Redesigning an antibody against a DUF2087 domain protein, one trial at a time

The target is a DUF2087 domain-containing protein from the bacterium Clavibacter nebraskensis, possibly one domain of the full protein. DUF marks a domain of unknown function.

Target sequence: MEADGTASATDDVFRAILAQQPATPRAQGVERFLRDGRIAQWPAGPADLDALLRHVVTQVLEPDEVLDEKALTERLLRLTDDHALLRRHLVDAGLVLRTRSGSEYARAATEPA

The binder is an antibody Fv, a heavy chain (H:) and a light chain (L:), numbered sequentially along each chain.

Starting design, the first best design so far: VH: EVQLVESGGGLVKPGGSLKLSCTASGFTFSTAGMSWVRQTPEKRLEWVAFINKDGDKIYYPDTVKGRFTISRDNAENTLYLQMSSLKSEDTAIYYCARKLGLIIYYWGLGTTLTVSS VL: DIQMTQSPSSLSASLGGRVTITCKASQDINKLLAWYQHKPGKGPRLLIHYTDRLAPGIPSRFSGSGSGRDYSFSISNLEPEDVATYYCLQFSDKLSFGAGTKLELK

The site on the target is mostly loops, around P63 to V66, G94, T99 to E104 and A108 to P112, with strand residues L97, R98 and A106 and helix residue A93. It mixes a nonpolar surface (L97, V66, A106, A109) with acidic residues (D64, E104, E111) and basic ones (R98, R100). All structures and binding outcomes here are computed, not measured; whether any design really binds is unknown.

Problem: H:K99 sits in CDR-H3, with only a marginal contact to target D64. The mutation is H:K99→L. Describe how this variant binds the target compared with the best design so far.

Solution: It is predicted to bind more weakly, so H:K99 stays. H:L99 finds no lasting partner on the target, and nearby H:L102 loses its packing on target E104. Probably a positive charge suits this acidic neighborhood better than a greasy side chain.

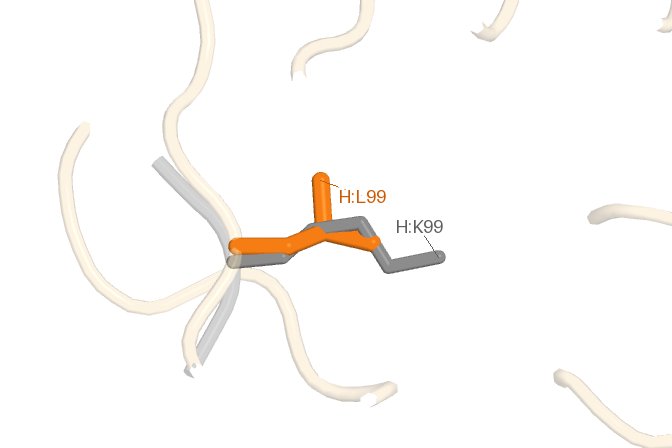
Close-up of H:K99→L, with the old side chain gray and the new one orange; no target residue, which would be blue, is close enough to be drawn. The close-ups each come from a single predicted structure, whose polar contacts are dashed; some don't hold up in repeat predictions, and the text doesn't count them.

Problem: H:I103 in CDR-H3 lies at the edge of target L97, and L:Y50 in CDR-L2 packs against the same leucine. The mutations are H:I103→N + L:Y50→F. Is predicted binding lower or higher after them?

Solution: Much lower, by prediction, and neither is carried forward. The model gives no trustworthy placement, so new contacts cannot be read. A polar asparagine near nonpolar L97 is a plausible cause, but the two mutations are not separated.

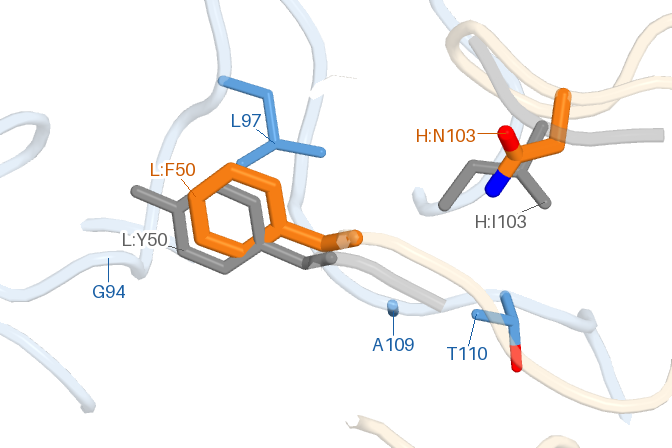
Close-up of H:I103→N and L:Y50→F, with target G94, L97, A109 and T110.

Problem: H:L100 in CDR-H3 packs on target P63 and D64, while H:I103 only grazes L97. The mutations are H:L100→K + H:I103→V. True or false: relative to the best design so far, they would favor binding.

Solution: False; predicted binding is about the same, and the best design so far stands. H:K100 keeps D64 but not P63, and H:V103 has no stable contact. The pose shifts, bringing a salt bridge from H:K99 to target E104 and a backbone-to-backbone H-bond from H:G101 to D64. These gains may offset the lost packing.

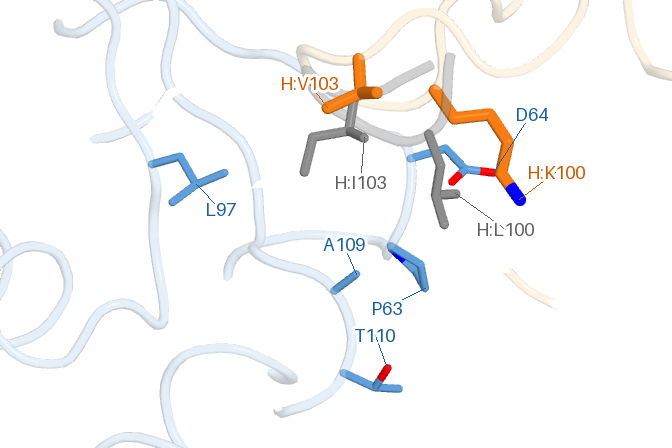
Close-up of H:L100→K and H:I103→V, with target P63, D64, L97, A109 and T110.

Problem: H:L100 again, packed on target P63 and D64, now with the single mutation H:L100→I. How should the variant be ranked against the best design so far?

Solution: About level with it, by prediction, so H:L100 remains. H:I100 touches P63, D64 and P112 only lightly, while L:D93 gains packing on target R100. Swapping one nonpolar side chain for another of equal size probably changes little.

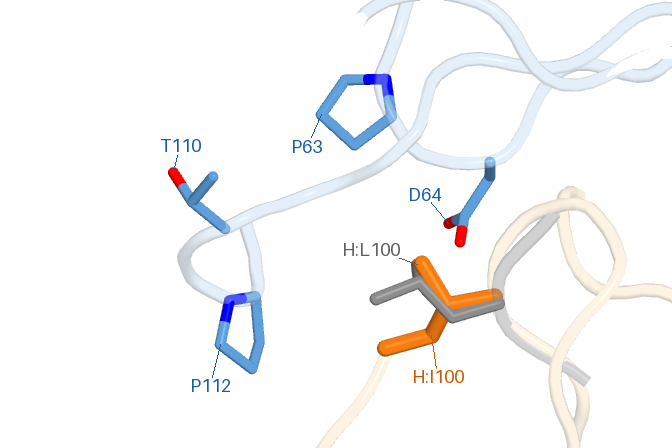
Close-up of H:L100→I, with target P63, D64, T110 and P112.

Problem: H:K99, still only loosely near target D64, is changed by H:K99→R. Give a call: keep, cut or indifferent?

Solution: Keep; binding is predicted to improve, and this becomes the best design so far. H:R99 forms a salt bridge with target E104. The likely reason is charge: arginine stays positive and here pairs with an acidic residue.

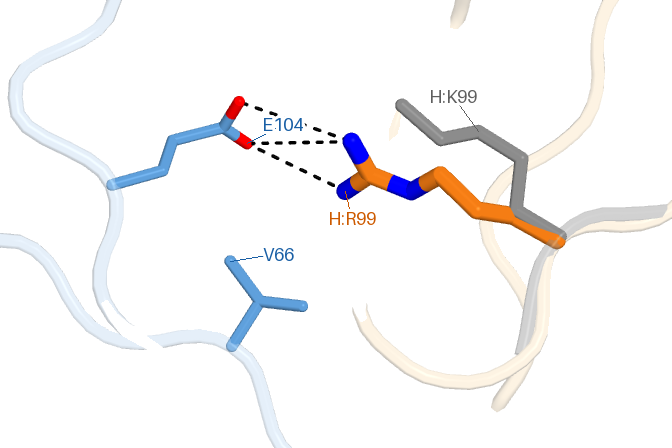
Close-up of H:K99→R, the old binder laid onto the new pose, with target V66 and E104.

Problem: H:Y59 in CDR-H2 has no stable target contact, and H:L100 now packs on target D64 alone. The mutations are H:Y59→Q + H:L100→Y. Describe how this variant binds compared with the best design so far.

Solution: It is predicted to bind more tightly, and both mutations are carried forward. H:Y100 packs across target P63, D64, T110, E111 and P112, and its side chain H-bonds to the backbone of E111. H:Q59 only brushes S101. Elsewhere, H:K57 gains a salt bridge with E104 and H:Y105 packs on P112. The broad, polar-tipped tyrosine probably helps, though the pair was tried together.

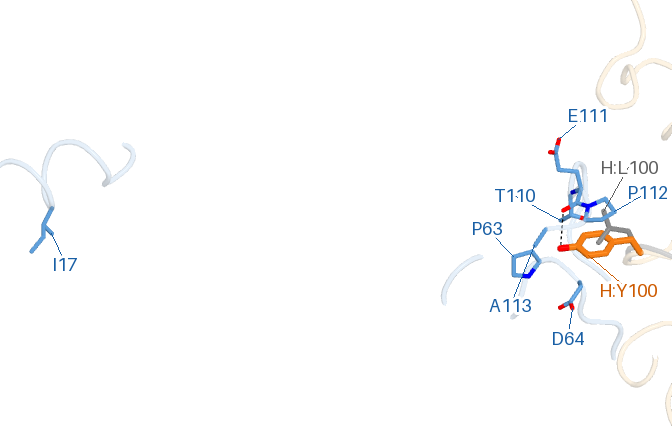
Close-up of H:L100→Y, with target residues including P63, D64, T110, E111 and P112.

Problem: H:Y105, late in CDR-H3, packs on target P112 and its side chain H-bonds to the backbone of T110. The mutation is H:Y105→R. Is predicted binding lower or higher?

Solution: Higher, by prediction, and H:R105 joins the best design so far. It keeps the H-bond to the T110 backbone and packs on T110 instead of P112. H:I103 and L:H49 also gain packing on T110, while H:Y106 loses P112. The tighter cluster around T110 may outweigh that loss.

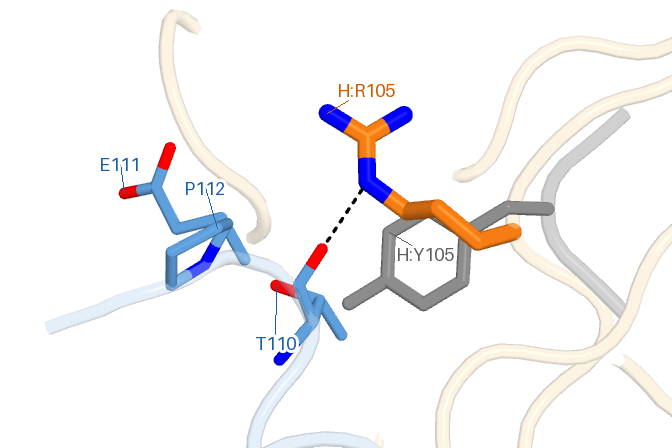
Close-up of H:Y105→R, with target T110, E111 and P112.

Problem: H:R99 holds its salt bridge with target E104. The mutation is H:R99→D. True or false: it would favor binding.

Solution: False; it is predicted to disfavor binding strongly, and H:R99 stays. No dependable pose emerges. Aspartate carries the same negative charge as E104, so repulsion probably replaces attraction.

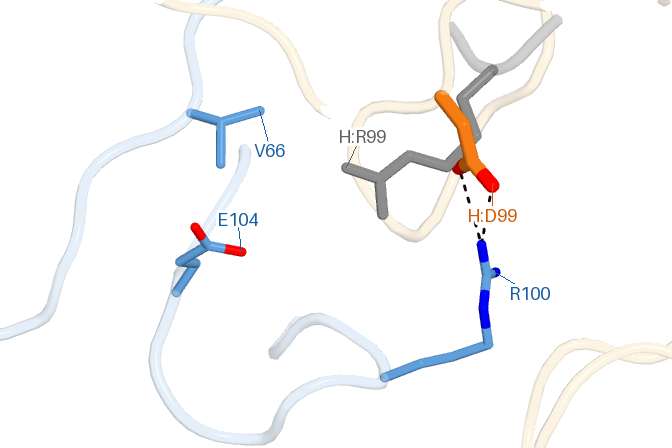
Close-up of H:R99→D, with target V66, R100 and E104.

Problem: L:D28 in CDR-L1 lies at the margin of target R100, and L:F91 in CDR-L3 packs on L97. The mutations are L:D28→P + L:F91→G. How should the variant be ranked against the best design so far?

Solution: Far below it, by prediction, so both original residues stay. The model cannot place the variant reliably. Glycine has no side chain to cover L97, a likely cost, but the share due to L:D28→P is unknown.

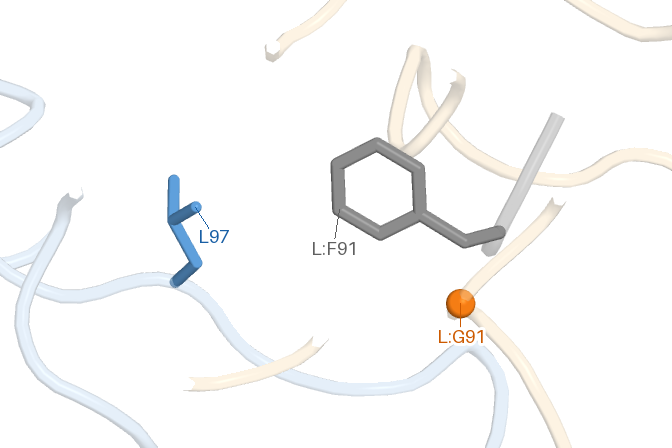
Close-up of L:F91→G, with target L97.

Problem: L:Y50 packs on target G94 and L97. The mutation is L:Y50→E. Keep, cut or indifferent?

Solution: Cut; binding is predicted to worsen. L:E50 still packs on L97, adds A108 and H-bonds through its side chain to the A109 backbone. H:R98 pairs with D64, and L:D28 gains a backbone H-bond to R100. But H:K57 trades S103 and E104 for a salt bridge with D68, and H:Y100 loses A109. A charged side chain is probably a poor match for nonpolar L97.

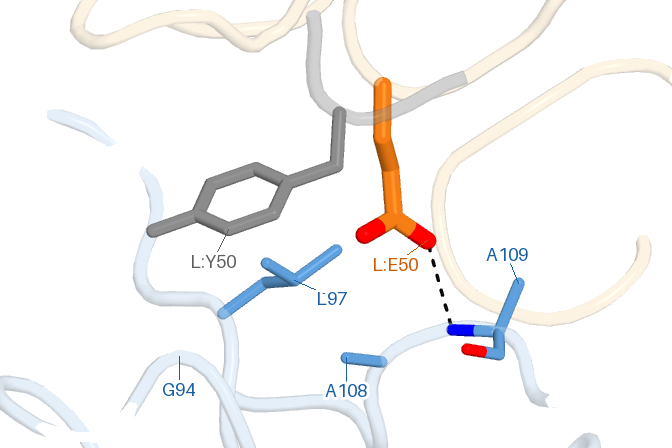
Close-up of L:Y50→E, with target G94, L97, A108 and A109.

Problem: H:F50 in CDR-H2 sits at the fringe of target E104, and H:I103 now packs on T110. The mutations are H:F50→Y + H:I103→T. Describe how this variant binds compared with the best design so far.

Solution: It is predicted to bind much more weakly, and neither mutation is kept. H:Y50 still only skirts E104, and H:T103 has no stable contact. H:K57 loses S103 and E104, and H:Y100 loses T110, despite a new H:R98 salt bridge with D64 and H:L102 packing on R98. Threonine's smaller, more polar side chain may contribute, but the pair hides each share.

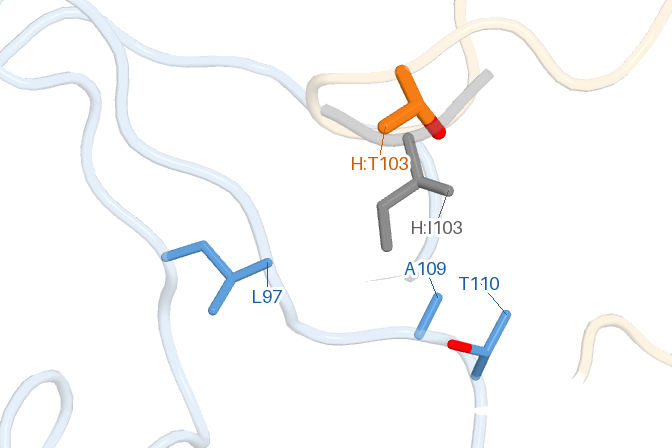
Close-up of H:I103→T, with target L97, A109 and T110.

Problem: H:F50 is again beside target E104, and H:L102 in CDR-H3 packs on V66, L97, T99, E104 and A106. The mutations are H:F50→M + H:L102→Y. Is predicted binding lower or higher?

Solution: Much lower, by prediction, so both residues stay. No credible pose results. Tyrosine may be too bulky for the place leucine fills, though H:F50→M could also matter.

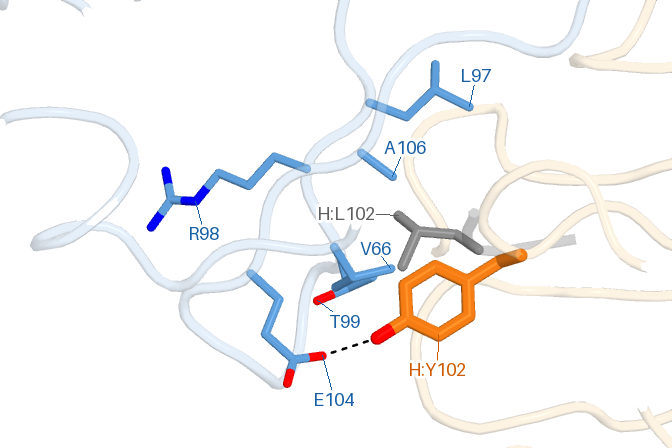
Close-up of H:L102→Y, with target residues including V66, L97, T99, E104 and A106.

Problem: H:Y100 packs on target P63, D64, A109, T110, E111 and P112, with its side chain H-bonded to the E111 backbone. The mutation is H:Y100→E. True or false: it would favor binding.

Solution: False; predicted binding falls sharply, and H:Y100 stays. H:E100 puts a negative charge close to D64, so repulsion is the likely problem. H:I103 and H:R105 lose T110. New light-chain contacts, L:H49 packing on A109 and H-bonds from L:D28 to R100 and L:R53 to the A109 backbone, do not compensate.

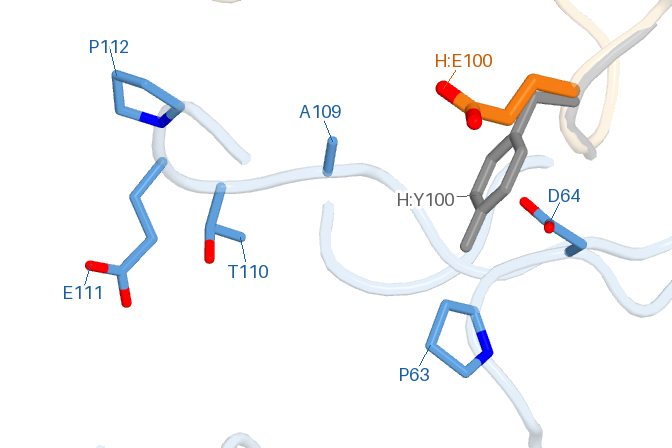
Close-up of H:Y100→E, with target P63, D64, A109, T110, E111 and P112.

Problem: H:F50 still borders target E104, and L:L32 in CDR-L1 packs on L97. The mutations are H:F50→W + L:L32→S. How should the variant be ranked?

Solution: Far below the best design so far, by prediction; neither is adopted. H:W50 stays at E104's edge, while L:S32 has no stable contact. H:K57 loses S103 and E104, and H:Y100 loses T110; H:R98 pairs with D64, H:L102 packs on R98 and L:H49 on A109. Small, polar serine probably leaves L97 less covered, but the effects are not separated.

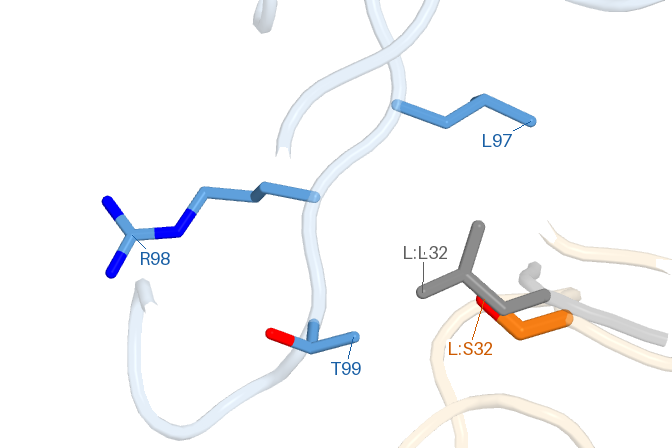
Close-up of L:L32→S, with target L97, R98 and T99.

Problem: H:L102 packs on target V66, L97, T99, E104 and A106, and the framework residue L:H49 packs on T110. The mutations are H:L102→R + L:H49→F. Keep, cut or indifferent?

Solution: Cut; binding is predicted to worsen greatly, and the best design so far is unchanged. No convincing pose appears. A charged arginine probably suits this largely nonpolar contact poorly, though L:H49→F may share the blame.

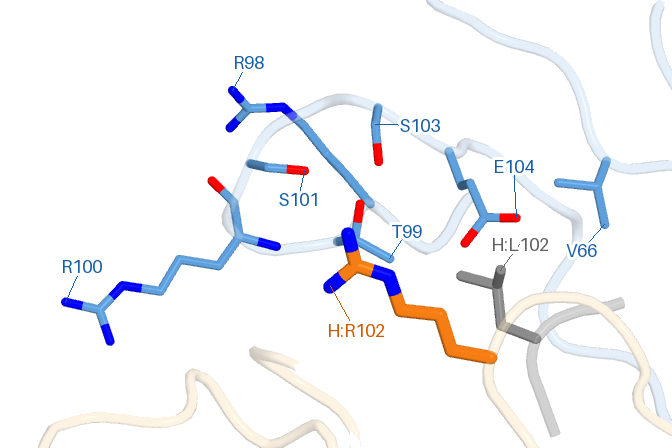
Close-up of H:L102→R, the variant laid onto the earlier design's pose, with target residues including V66, T99, R100 and E104.

The overall best is therefore the design from the H:Y105→R trial, carrying H:K99→R, H:Y59→Q, H:L100→Y and H:Y105→R. It is predicted to bind far better than the starting design.

Final design: VH: EVQLVESGGGLVKPGGSLKLSCTASGFTFSTAGMSWVRQTPEKRLEWVAFINKDGDKIQYPDTVKGRFTISRDNAENTLYLQMSSLKSEDTAIYYCARRYGLIIRYWGLGTTLTVSS VL: DIQMTQSPSSLSASLGGRVTITCKASQDINKLLAWYQHKPGKGPRLLIHYTDRLAPGIPSRFSGSGSGRDYSFSISNLEPEDVATYYCLQFSDKLSFGAGTKLELK

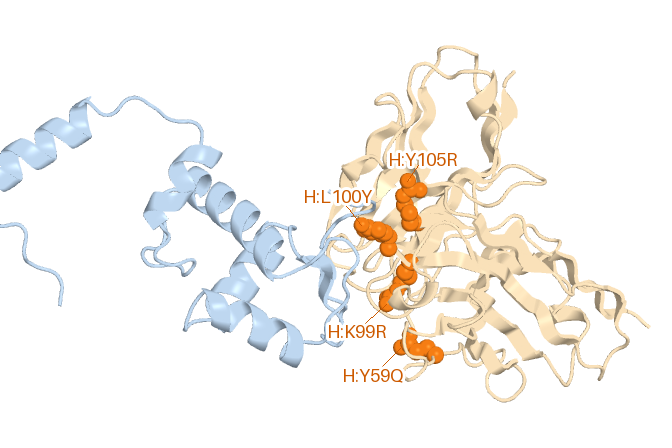
The whole final complex, target pale blue and binder pale orange, with the side chains that differ from the start as orange spheres.

What does this target want from a binder? The predictions favor a positive charge at H:99, where arginine meets target E104, lysine is weaker, and leucine and aspartate are worse. At H:100 they favor tyrosine, which spans P63 to P112; leucine and isoleucine look interchangeable, and glutamate beside D64 is to be avoided. At H:105, arginine is favored over tyrosine for contact with T110. Around L97, the predictions favor keeping nonpolar or aromatic side chains at H:102, L:32, L:50 and L:91. Only L:Y50→E was tested alone there, so the other three lessons are tentative. H:103 seems to tolerate valine but not asparagine or threonine, and H:50 is best left as phenylalanine, both with the same doubt, since every change there came with a partner. Above all, avoid placing negative charge against D64 or E104.